The target is a histidine triad (HIT) family protein from a Chloroflexota bacterium, possibly just one domain of it.

Target sequence: MPAWEDPDRWQAICDPAGCPICTDGPQDVLLELDATWVTAPVHAALQGYACVVSKQHVVEPWELPDRGASFWADAMRVAEALKTHVDAVKMNYEIHGNTIPHLHLHLYPRYPGDPHAGRPIGADEVHATRSPAELAAIRAAIEQGARGAA

Starting binder, a 94-residue minibinder: MEEVVEVTIGKEIVFVFRVRMPLKRFDPFDLRGLLGESIFINKPRRNDDGTTTVMIAIAADSLEEAEEKLEEVLELLEEYEEGGSPERRRRLAR

Folding the sequences together gives this model.
């Protein structure tokens, strides 16, 4: 059930003091960038999945300074590196925040024949389990993109 | 070998090697069943000078152990390029 079905709970977690990311930090941090953390869990919906989490606590992206220019720069750098690393045919970009409103962007690489058949990602489905070697390769690919751009 | 970086993922240490090789038709997914979970190889990237760079990530307790595993991986890649087919490559890898 989405957090907003309980207005008091929703208000509390929209405040930095009640936000799990602000109080406990993001989980599965792979890399820290200028405005964001990149996170990548062991179990994911698709190969190459990563999440871009805003360091600044905001609910909507336009609440960030300059309408999120730094957040989007980090996000686009990560998305391009992921697409290249796994040779995806497309990236899907999803911002929800229905359970945790702290701004985060899901990055899902899409492939010919992937289990979602062109449909949006089913949030509870796991179709990739990543080893430490694979997660390290994802991190290295993102860092390579930064050095190559410079 | 052009570069190695050490990365920590949870409690695991991973050494990520960047290796320049003359690979022309390698698909790393053909090798995944042969390498085990401690090793990951990305799809090779063609450089502007016609060479190819491959990223090889190896979970190991030390750089020395990772380098020993890297040598085995490089031998498999050379055999794959020489053999040309998954069936021939599988026989050489066993």
């Amino acid at each position: 059930m989405p957090a907003w079905e309980d207005p008091d709970r929703w208000q509390a977690i929209c405040d930095p003091a009640g936000c799990p990311i602000c109080t406990d930090g993001p989980q599965d941090v792979l890399l820290e960038l200028d405005a964001t953390w990149v996170t990548a869990p062991v179990h994911a919906a698709l190969q190459g999945y990563a999440c871009v989490v805003s360091k600044q606590h905001v609910v909507e992206p336009w609440e960030l300074p300059d309408r999120g220019a730094s957040f989007w720069a980090d996000a686009m750098r990560v998305a391009e590196a992921l697409k290249t690393h796994v040779d995806a045919v497309k990236m899907n970009y999803e911002i929800h925040g229905n359970t945790i409103p702290h701004l985060h962007l899901h990055l899902y690489p899409r492939y010919p024949g992937d289990p979602h058949a062109g449909r949006p990602i089913g949030a509870d489905e796991v179709h990739a389990t990543r080893s430490p070697a694979e997660l390290a390769a994802i991190r290295a690919a993102i860092e390579q993109g930064a050095r190559g751009a410079a | 070998m052009e570069e190695v970086v050490e990365v920590t993922i949870g409690k695991e240490i991973v050494f990520v090697f960047r290796v320049r090789m003359p690979l022309k038709r390698f698909d790393p997914f053909d090798l995944r069943g042969l390498l085990g979970e401690s090793i990951f190889i990305n799809k090779p990237r063609r450089n502007d000078d016609g060479t190819t760079t491959v990223m090889i990530a190896i979970a190991a307790d030390s750089l020395e152990e990772a380098e020993e595993k890297l040598e085995e991986v490089l031998e498999l890649l050379e055999e794959y390029e020489e053999g040309g087919s998954p069936e021939r490559r599988r026989r050489l890898a066993r």

The site centres on the target's alanine-rich helix from Pro132 to Gln144, with a neighbouring patch from Thr84 to Asp87. The binder lays its β-sheet across that helix. All structures and binding effects here are computed estimates and would need confirming by experiment.

## Round 1

We begin with E12D+V14M+K43I. Binder Glu12 rests on target Pro132, Val14 covers Pro132, Ala133 and Ala136, and Lys43 forms a salt bridge with Asp87. With these swaps introduced, predicted affinity falls sharply, and no reliable complex emerges. Isoleucine cannot keep the salt bridge and methionine may crowd the helix, but the effects cannot be separated.

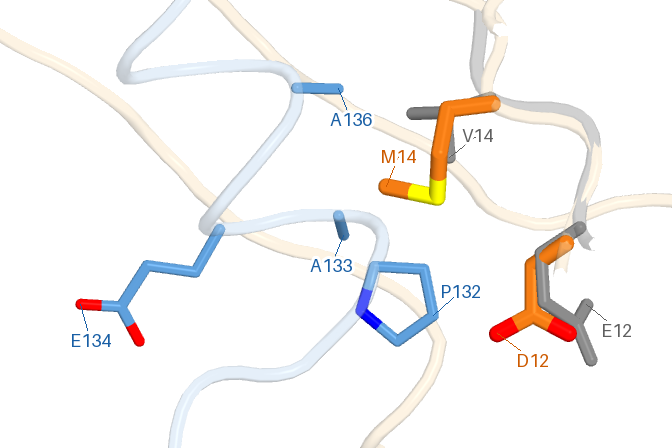
V14M and E12D on the earlier pose, near target Pro132, Ala133 and Ala136, with old side chains gray, new ones orange and target residues blue. In every panel, a dashed line is a polar contact in that particular model; the text counts only contacts that most of the models share.

## Round 2

Next is I9Y+R18H+E37W. Binder Ile9 sits against target Pro132, Leu135 and Ala136, Arg18 lies on Gln144, and Glu37 grazes Ser131 and Ala133. Swapping these in is expected to leave a much weaker binder, whose placement is uncertain. Two large aromatic rings may be too much around the start of the helix.

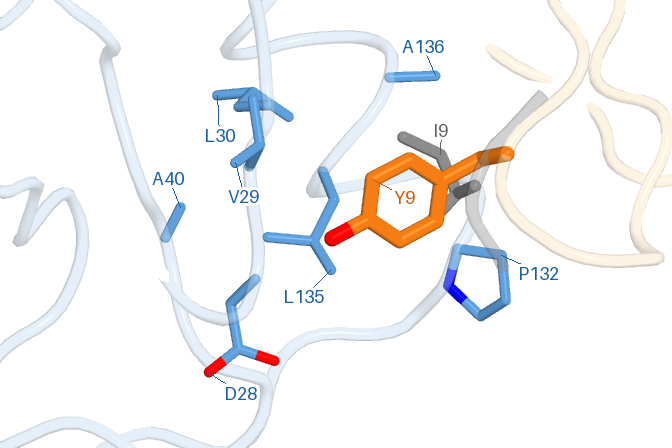
I9Y among target Leu30, Pro132, Leu135 and Ala136.

## Round 3

In E3V+F40L+A57V, binder Glu3 has no lasting partner, Phe40 lies over target Ala133, Glu134 and Ala137, and Ala57 meets Ala133. Carrying all three, the binder is predicted to bind far worse than the best design so far, without a dependable pose. One possibility is that valine at 57 holds the sheet off the helix.

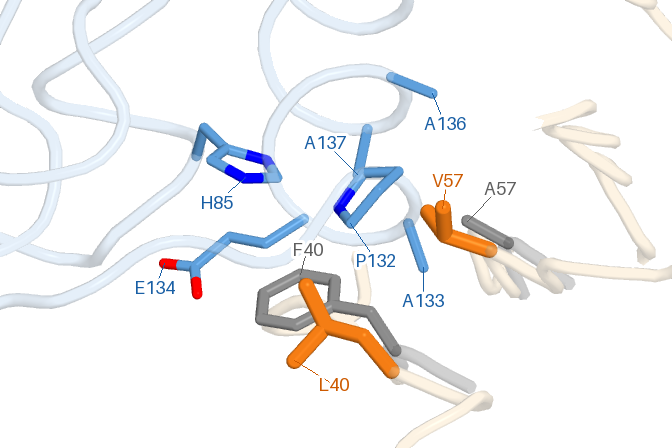
F40L and A57V on the earlier pose, beside target Ala133, Glu134 and Ala137.

## Round 4

E3Q+V14T+R32I changes the binder's Glu3, away from the interface, Val14, on target Pro132, Ala133 and Ala136, and Arg32, which brushes Gln47. This variant should bind much less tightly in the model, which cannot place it with confidence. Threonine keeps valine's shape but puts a hydroxyl against a nonpolar surface, a plausible cost, though not an isolated one.

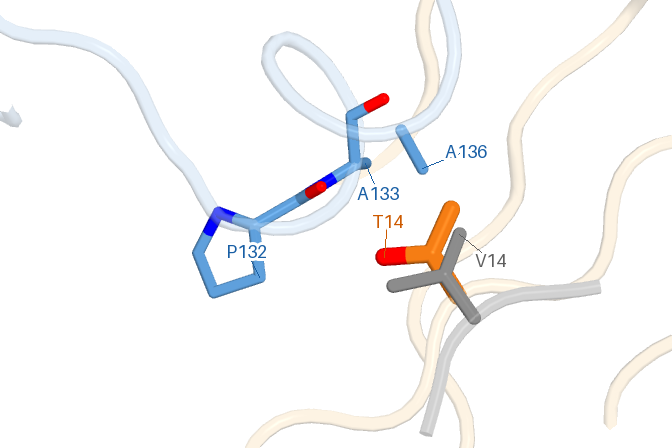
V14T on the earlier pose, facing target Pro132, Ala133 and Ala136.

## Round 5

E12Q+A59K alters binder Glu12, on target Pro132, and Ala59, which only just reaches Ala133. The pair greatly weakens predicted binding and leaves no convincing pose. Both swaps add positive character near the helix's amino end, where the helix dipole generally prefers negative charge.

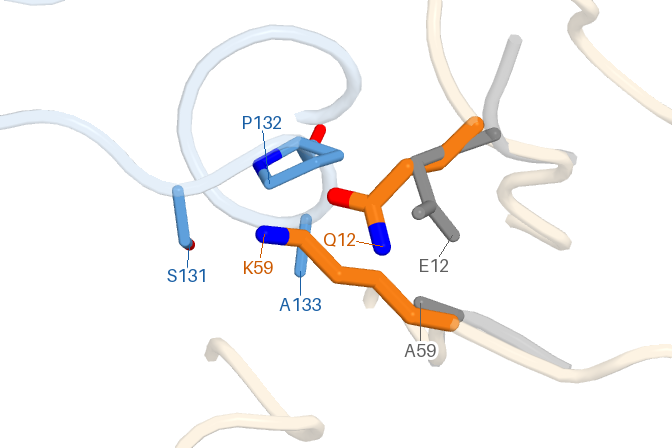
E12Q and A59K on the earlier pose, near target Ser131, Pro132 and Ala133.

## Round 6

I39F concerns a binder isoleucine that skims target Ala133. With it introduced, computed affinity drops steeply and the docking becomes unreliable. So slight a contact hardly explains this; the ring may disturb the binder's own packing.

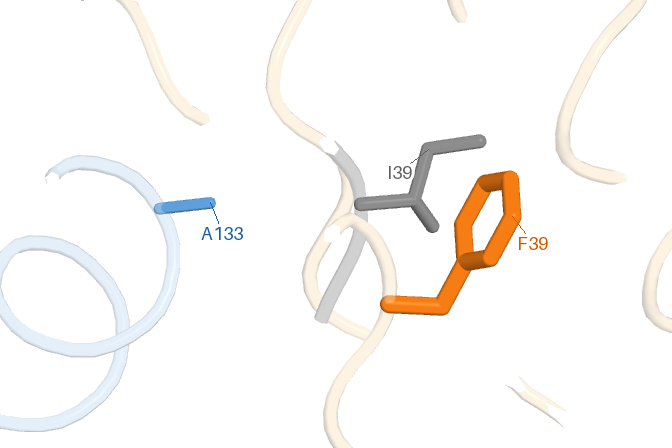
I39F beside target Ala133.

## Round 7

V16D replaces a binder valine lying on target Ala136 and Ala140. Swapping in aspartate is predicted to give a far weaker binder, with no settled pose. Alanine methyl groups offer a carboxylate nothing in return for the water it sheds, and aspartate is also a poor strand former.

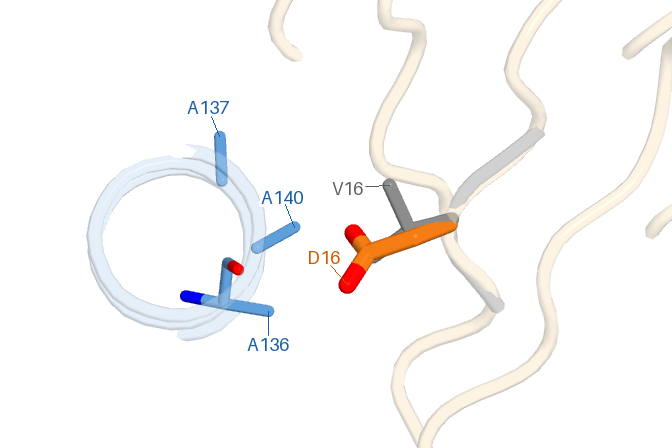
V16D on the earlier pose, opposite target Ala136, Ala137 and Ala140.

## Round 8

I9T+F40N+K43N involves binder Ile9, on target Pro132, Leu135 and Ala136; Phe40, on Ala133, Glu134 and Ala137; and Lys43, paired with Asp87. Carrying these swaps, the binder is expected to bind much worse, and its position is unresolved. Nonpolar surface and a salt bridge are given up together, so no one swap can be blamed.

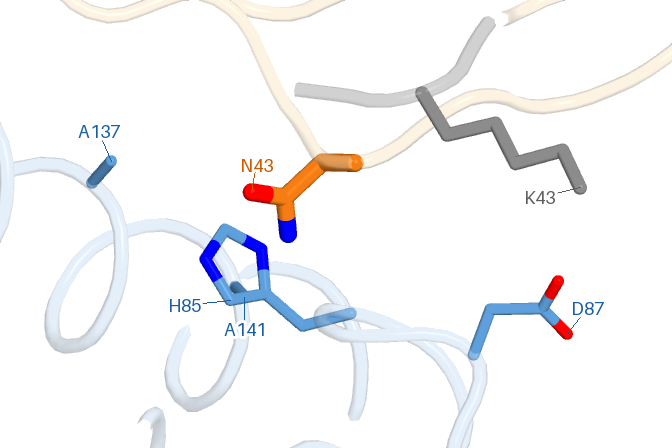
K43N on the earlier pose, near target His85 and Asp87.

## Round 9

E37M changes the binder loop glutamate that grazes target Ser131 and Ala133. The variant should, by prediction, bind far less tightly than the best design so far, and no trustworthy complex forms. Those faint contacts do not account for it, though a long, greasy side chain may suit this loop badly.

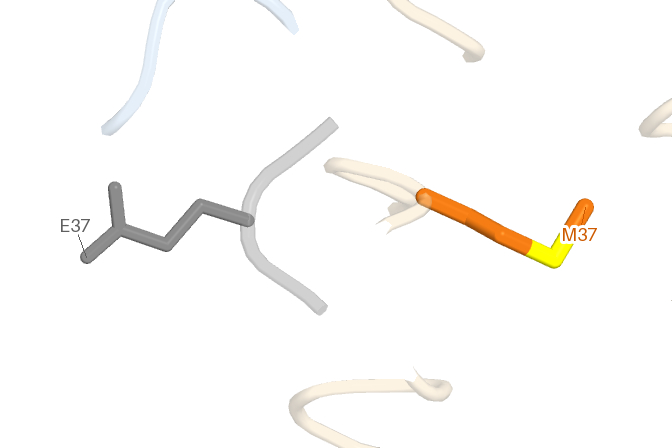
E37M on the earlier pose, with no target residue close enough to draw.

## Round 10

F40R replaces the binder ring covering target Ala133, Glu134 and Ala137. It weakens modelled binding severely, leaving the pose in doubt. Arginine might seem a natural partner for Glu134, but its long, charged side chain probably fits poorly this close to the alanines.

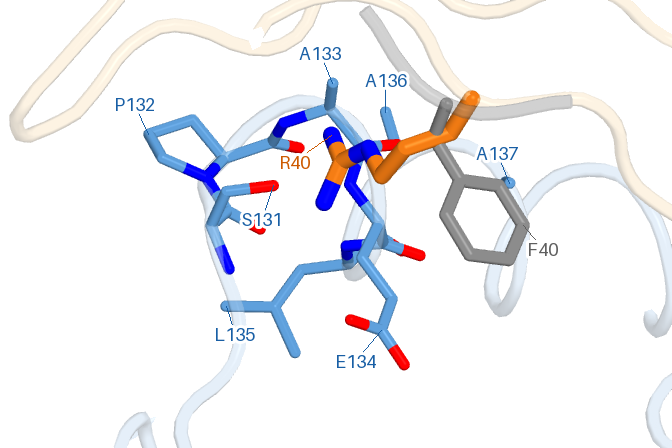
F40R on the earlier pose, along target Ser131 to Ala137.

## Round 11

In V7I+F29R+M55K, binder Val7 touches target Ala136 and Arg139, Phe29 brushes Gln47, and Met55 lies on Ala137 and Ala140. With the three introduced, predicted affinity falls a long way and no clear pose survives. A lysine charge over two alanines is one suspect, and trading Phe29 for a second charge is another.

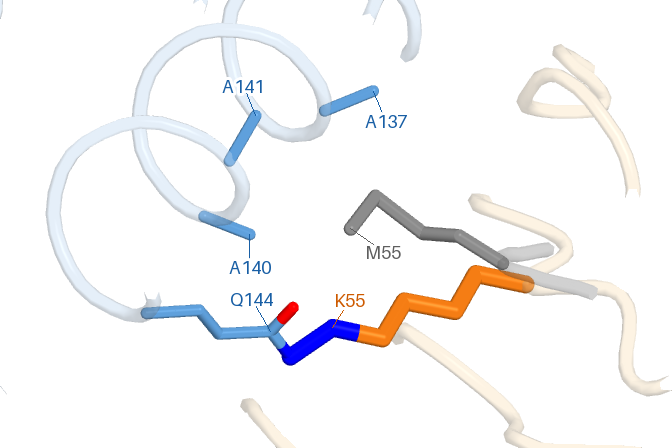
M55K near target Ala137, Ala140, Ala141 and Gln144.

## Round 12

V7I now comes alone, at the binder valine touching target Ala136 and Arg139. Swapping it in is predicted to make a stronger binder, and this becomes the best design so far. Ile7 keeps both partners and also reaches Ala140, so the extra carbon probably fills a small gap. Elsewhere, binder Arg45 stops packing against Thr84 and Met55 leaves Ala137. The previous round's loss now points to its other swaps.

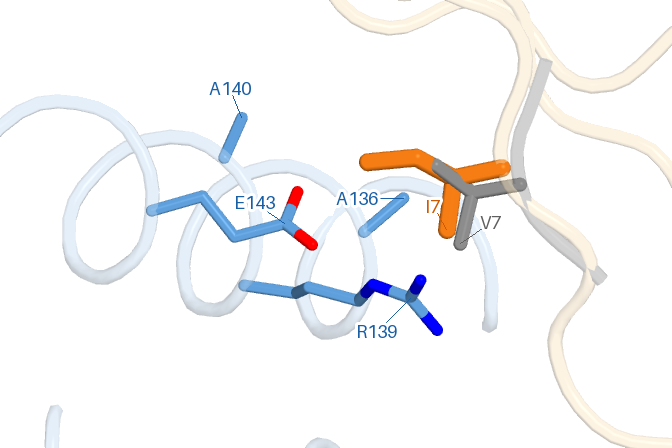
V7I with target Ala136, Arg139, Ala140 and Glu143.

## Round 13

I9T+M55L is made on the Ile7 design, where binder Ile9 meets target Pro132, Leu135 and Ala136, and Met55 meets Ala140. Carrying the pair, the binder is computed to bind far worse, with no credible placement. Threonine likely covers Ile9's hydrophobic patch poorly, although branched leucine at 55 could also contribute.

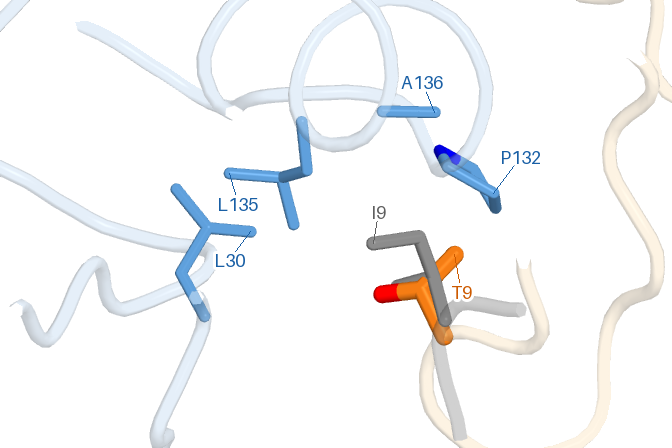
I9T beside target Leu30, Pro132, Leu135 and Ala136.

## Round 14

P28Y+E37S takes binder Pro28, which has no consistent target contact, and Glu37, at the edge of target Ser131 and Ala133. This variant should bind more tightly, according to the prediction, and both swaps join Ile7 in the best design so far. Tyr28 finds no stable partner and Ser37 only grazes Ser131, while binder Met55 regains Ala137 and adds Ala141. The benefit looks indirect, perhaps a resettling of the sheet, and cannot be assigned to either swap.

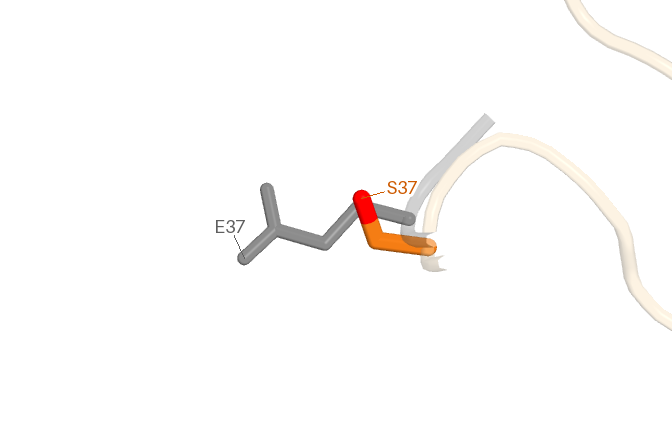
E37S, with no target residue near enough to be drawn.

## Round 15

F29Q+A59E changes binder Phe29 and Ala59, neither now in regular contact with the target. The pair has essentially no effect on predicted binding and is not kept. Gln29 stays clear of the target, while Glu59 lies against Pro132 and Ala133 and hydrogen bonds to the Ala133 backbone. That suits the amino end of a helix, but the gain may be small, or offset by losing Phe29.

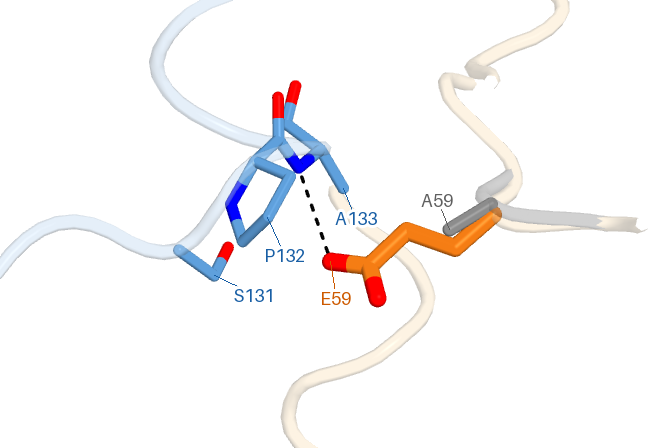
A59E at target Ser131, Pro132 and Ala133.

## Round 16

V5R+F40S+A59E alters binder Val5, which skims target Ala140; Phe40, on Ala133, Glu134 and Ala137; and Ala59, with no lasting contact. With these introduced, predicted affinity rises, and all three are kept.

Arg5 forms a salt bridge with target Glu143, despite the like charge of Arg139 nearby. Ser40 keeps Ala133 and hydrogen bonds to Glu134, and Glu59 repeats its hold on Pro132 and Ala133. Binder Tyr28 now settles on His85 and Val86 and also hydrogen bonds to Glu134. In exchange, Ile7 loses Ala140, and Val16 loses Ala136 and Ala140. Serine may leave room for Tyr28 that larger side chains would not, but no single swap can take the credit.

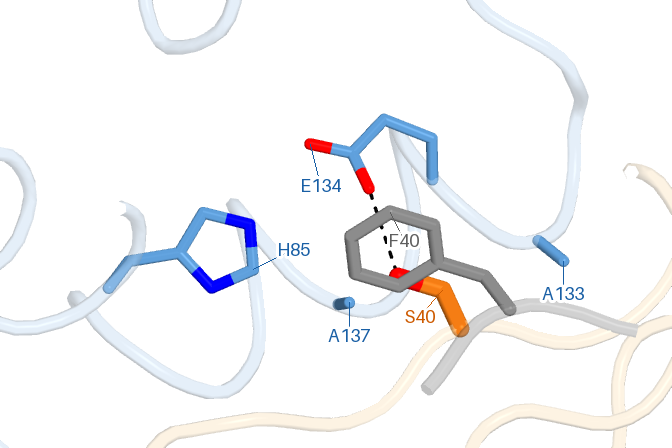
F40S near target His85, Ala133, Glu134 and Ala137.

## The final design

The best design overall is the starting binder with V5R+V7I+P28Y+E37S+F40S+A59E. It is predicted to bind far better than the start, and its modelled interface is confident.

Final sequence: MEEVREITIGKEIVFVFRVRMPLKRFDYFDLRGLLGSSISINKPRRNDDGTTTVMIAIEADSLEEAEEKLEEVLELLEEYEEGGSPERRRRLAR

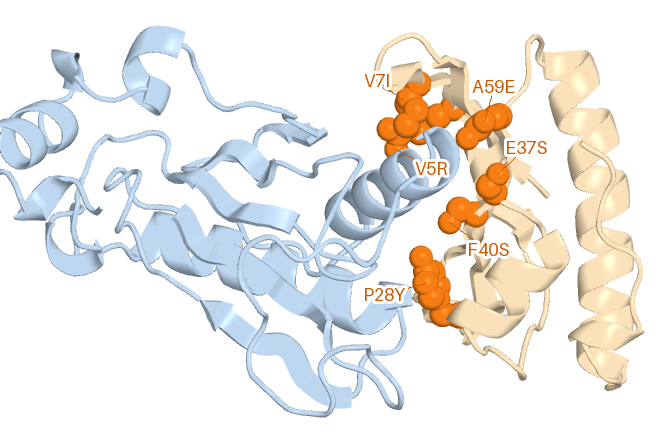
The final complex, target pale blue and binder pale orange, with side chains that differ from the start as orange spheres.

## What this target wants

The predictions favor compact hydrophobic side chains against the target helix. Binder Ile7 covers Ala136 and Arg139, Ile9 and Val14 surround Pro132 and Ala136, and little Ala57 sits on Ala133 and Ala137. Of these, only Ile7 is tested by a lone swap.

Around that core they favor matched polar groups. At the start of the helix, binder Glu59 hydrogen bonds to the Ala133 backbone and the backbone of Ser37 to Ser131, while Glu12 rests on Pro132. Ser40 and Tyr28 share target Glu134, and Asn42 bridges His85 and the Ala137 backbone. Two basic residues supply salt bridges, Arg5 to Glu143 and Lys43 to Asp87. Aromatics take the neighbouring patch, with binder Phe26 on Asp87, Tyr28 on Gln47, His85 and Val86, and Phe29 on Gln47 and Tyr111.

The clearest things to avoid, each predicted to be very costly on its own, are aspartate at binder position 16, arginine at 40, phenylalanine at 39 and methionine at 37. Combined swaps also argue, less firmly, against polar or bulkier residues at 9 and 14, lysine at 55 or 59, and giving up Lys43. Overall, the predictions favor keeping charges off the target's alanine face and placing them where a partner is within reach.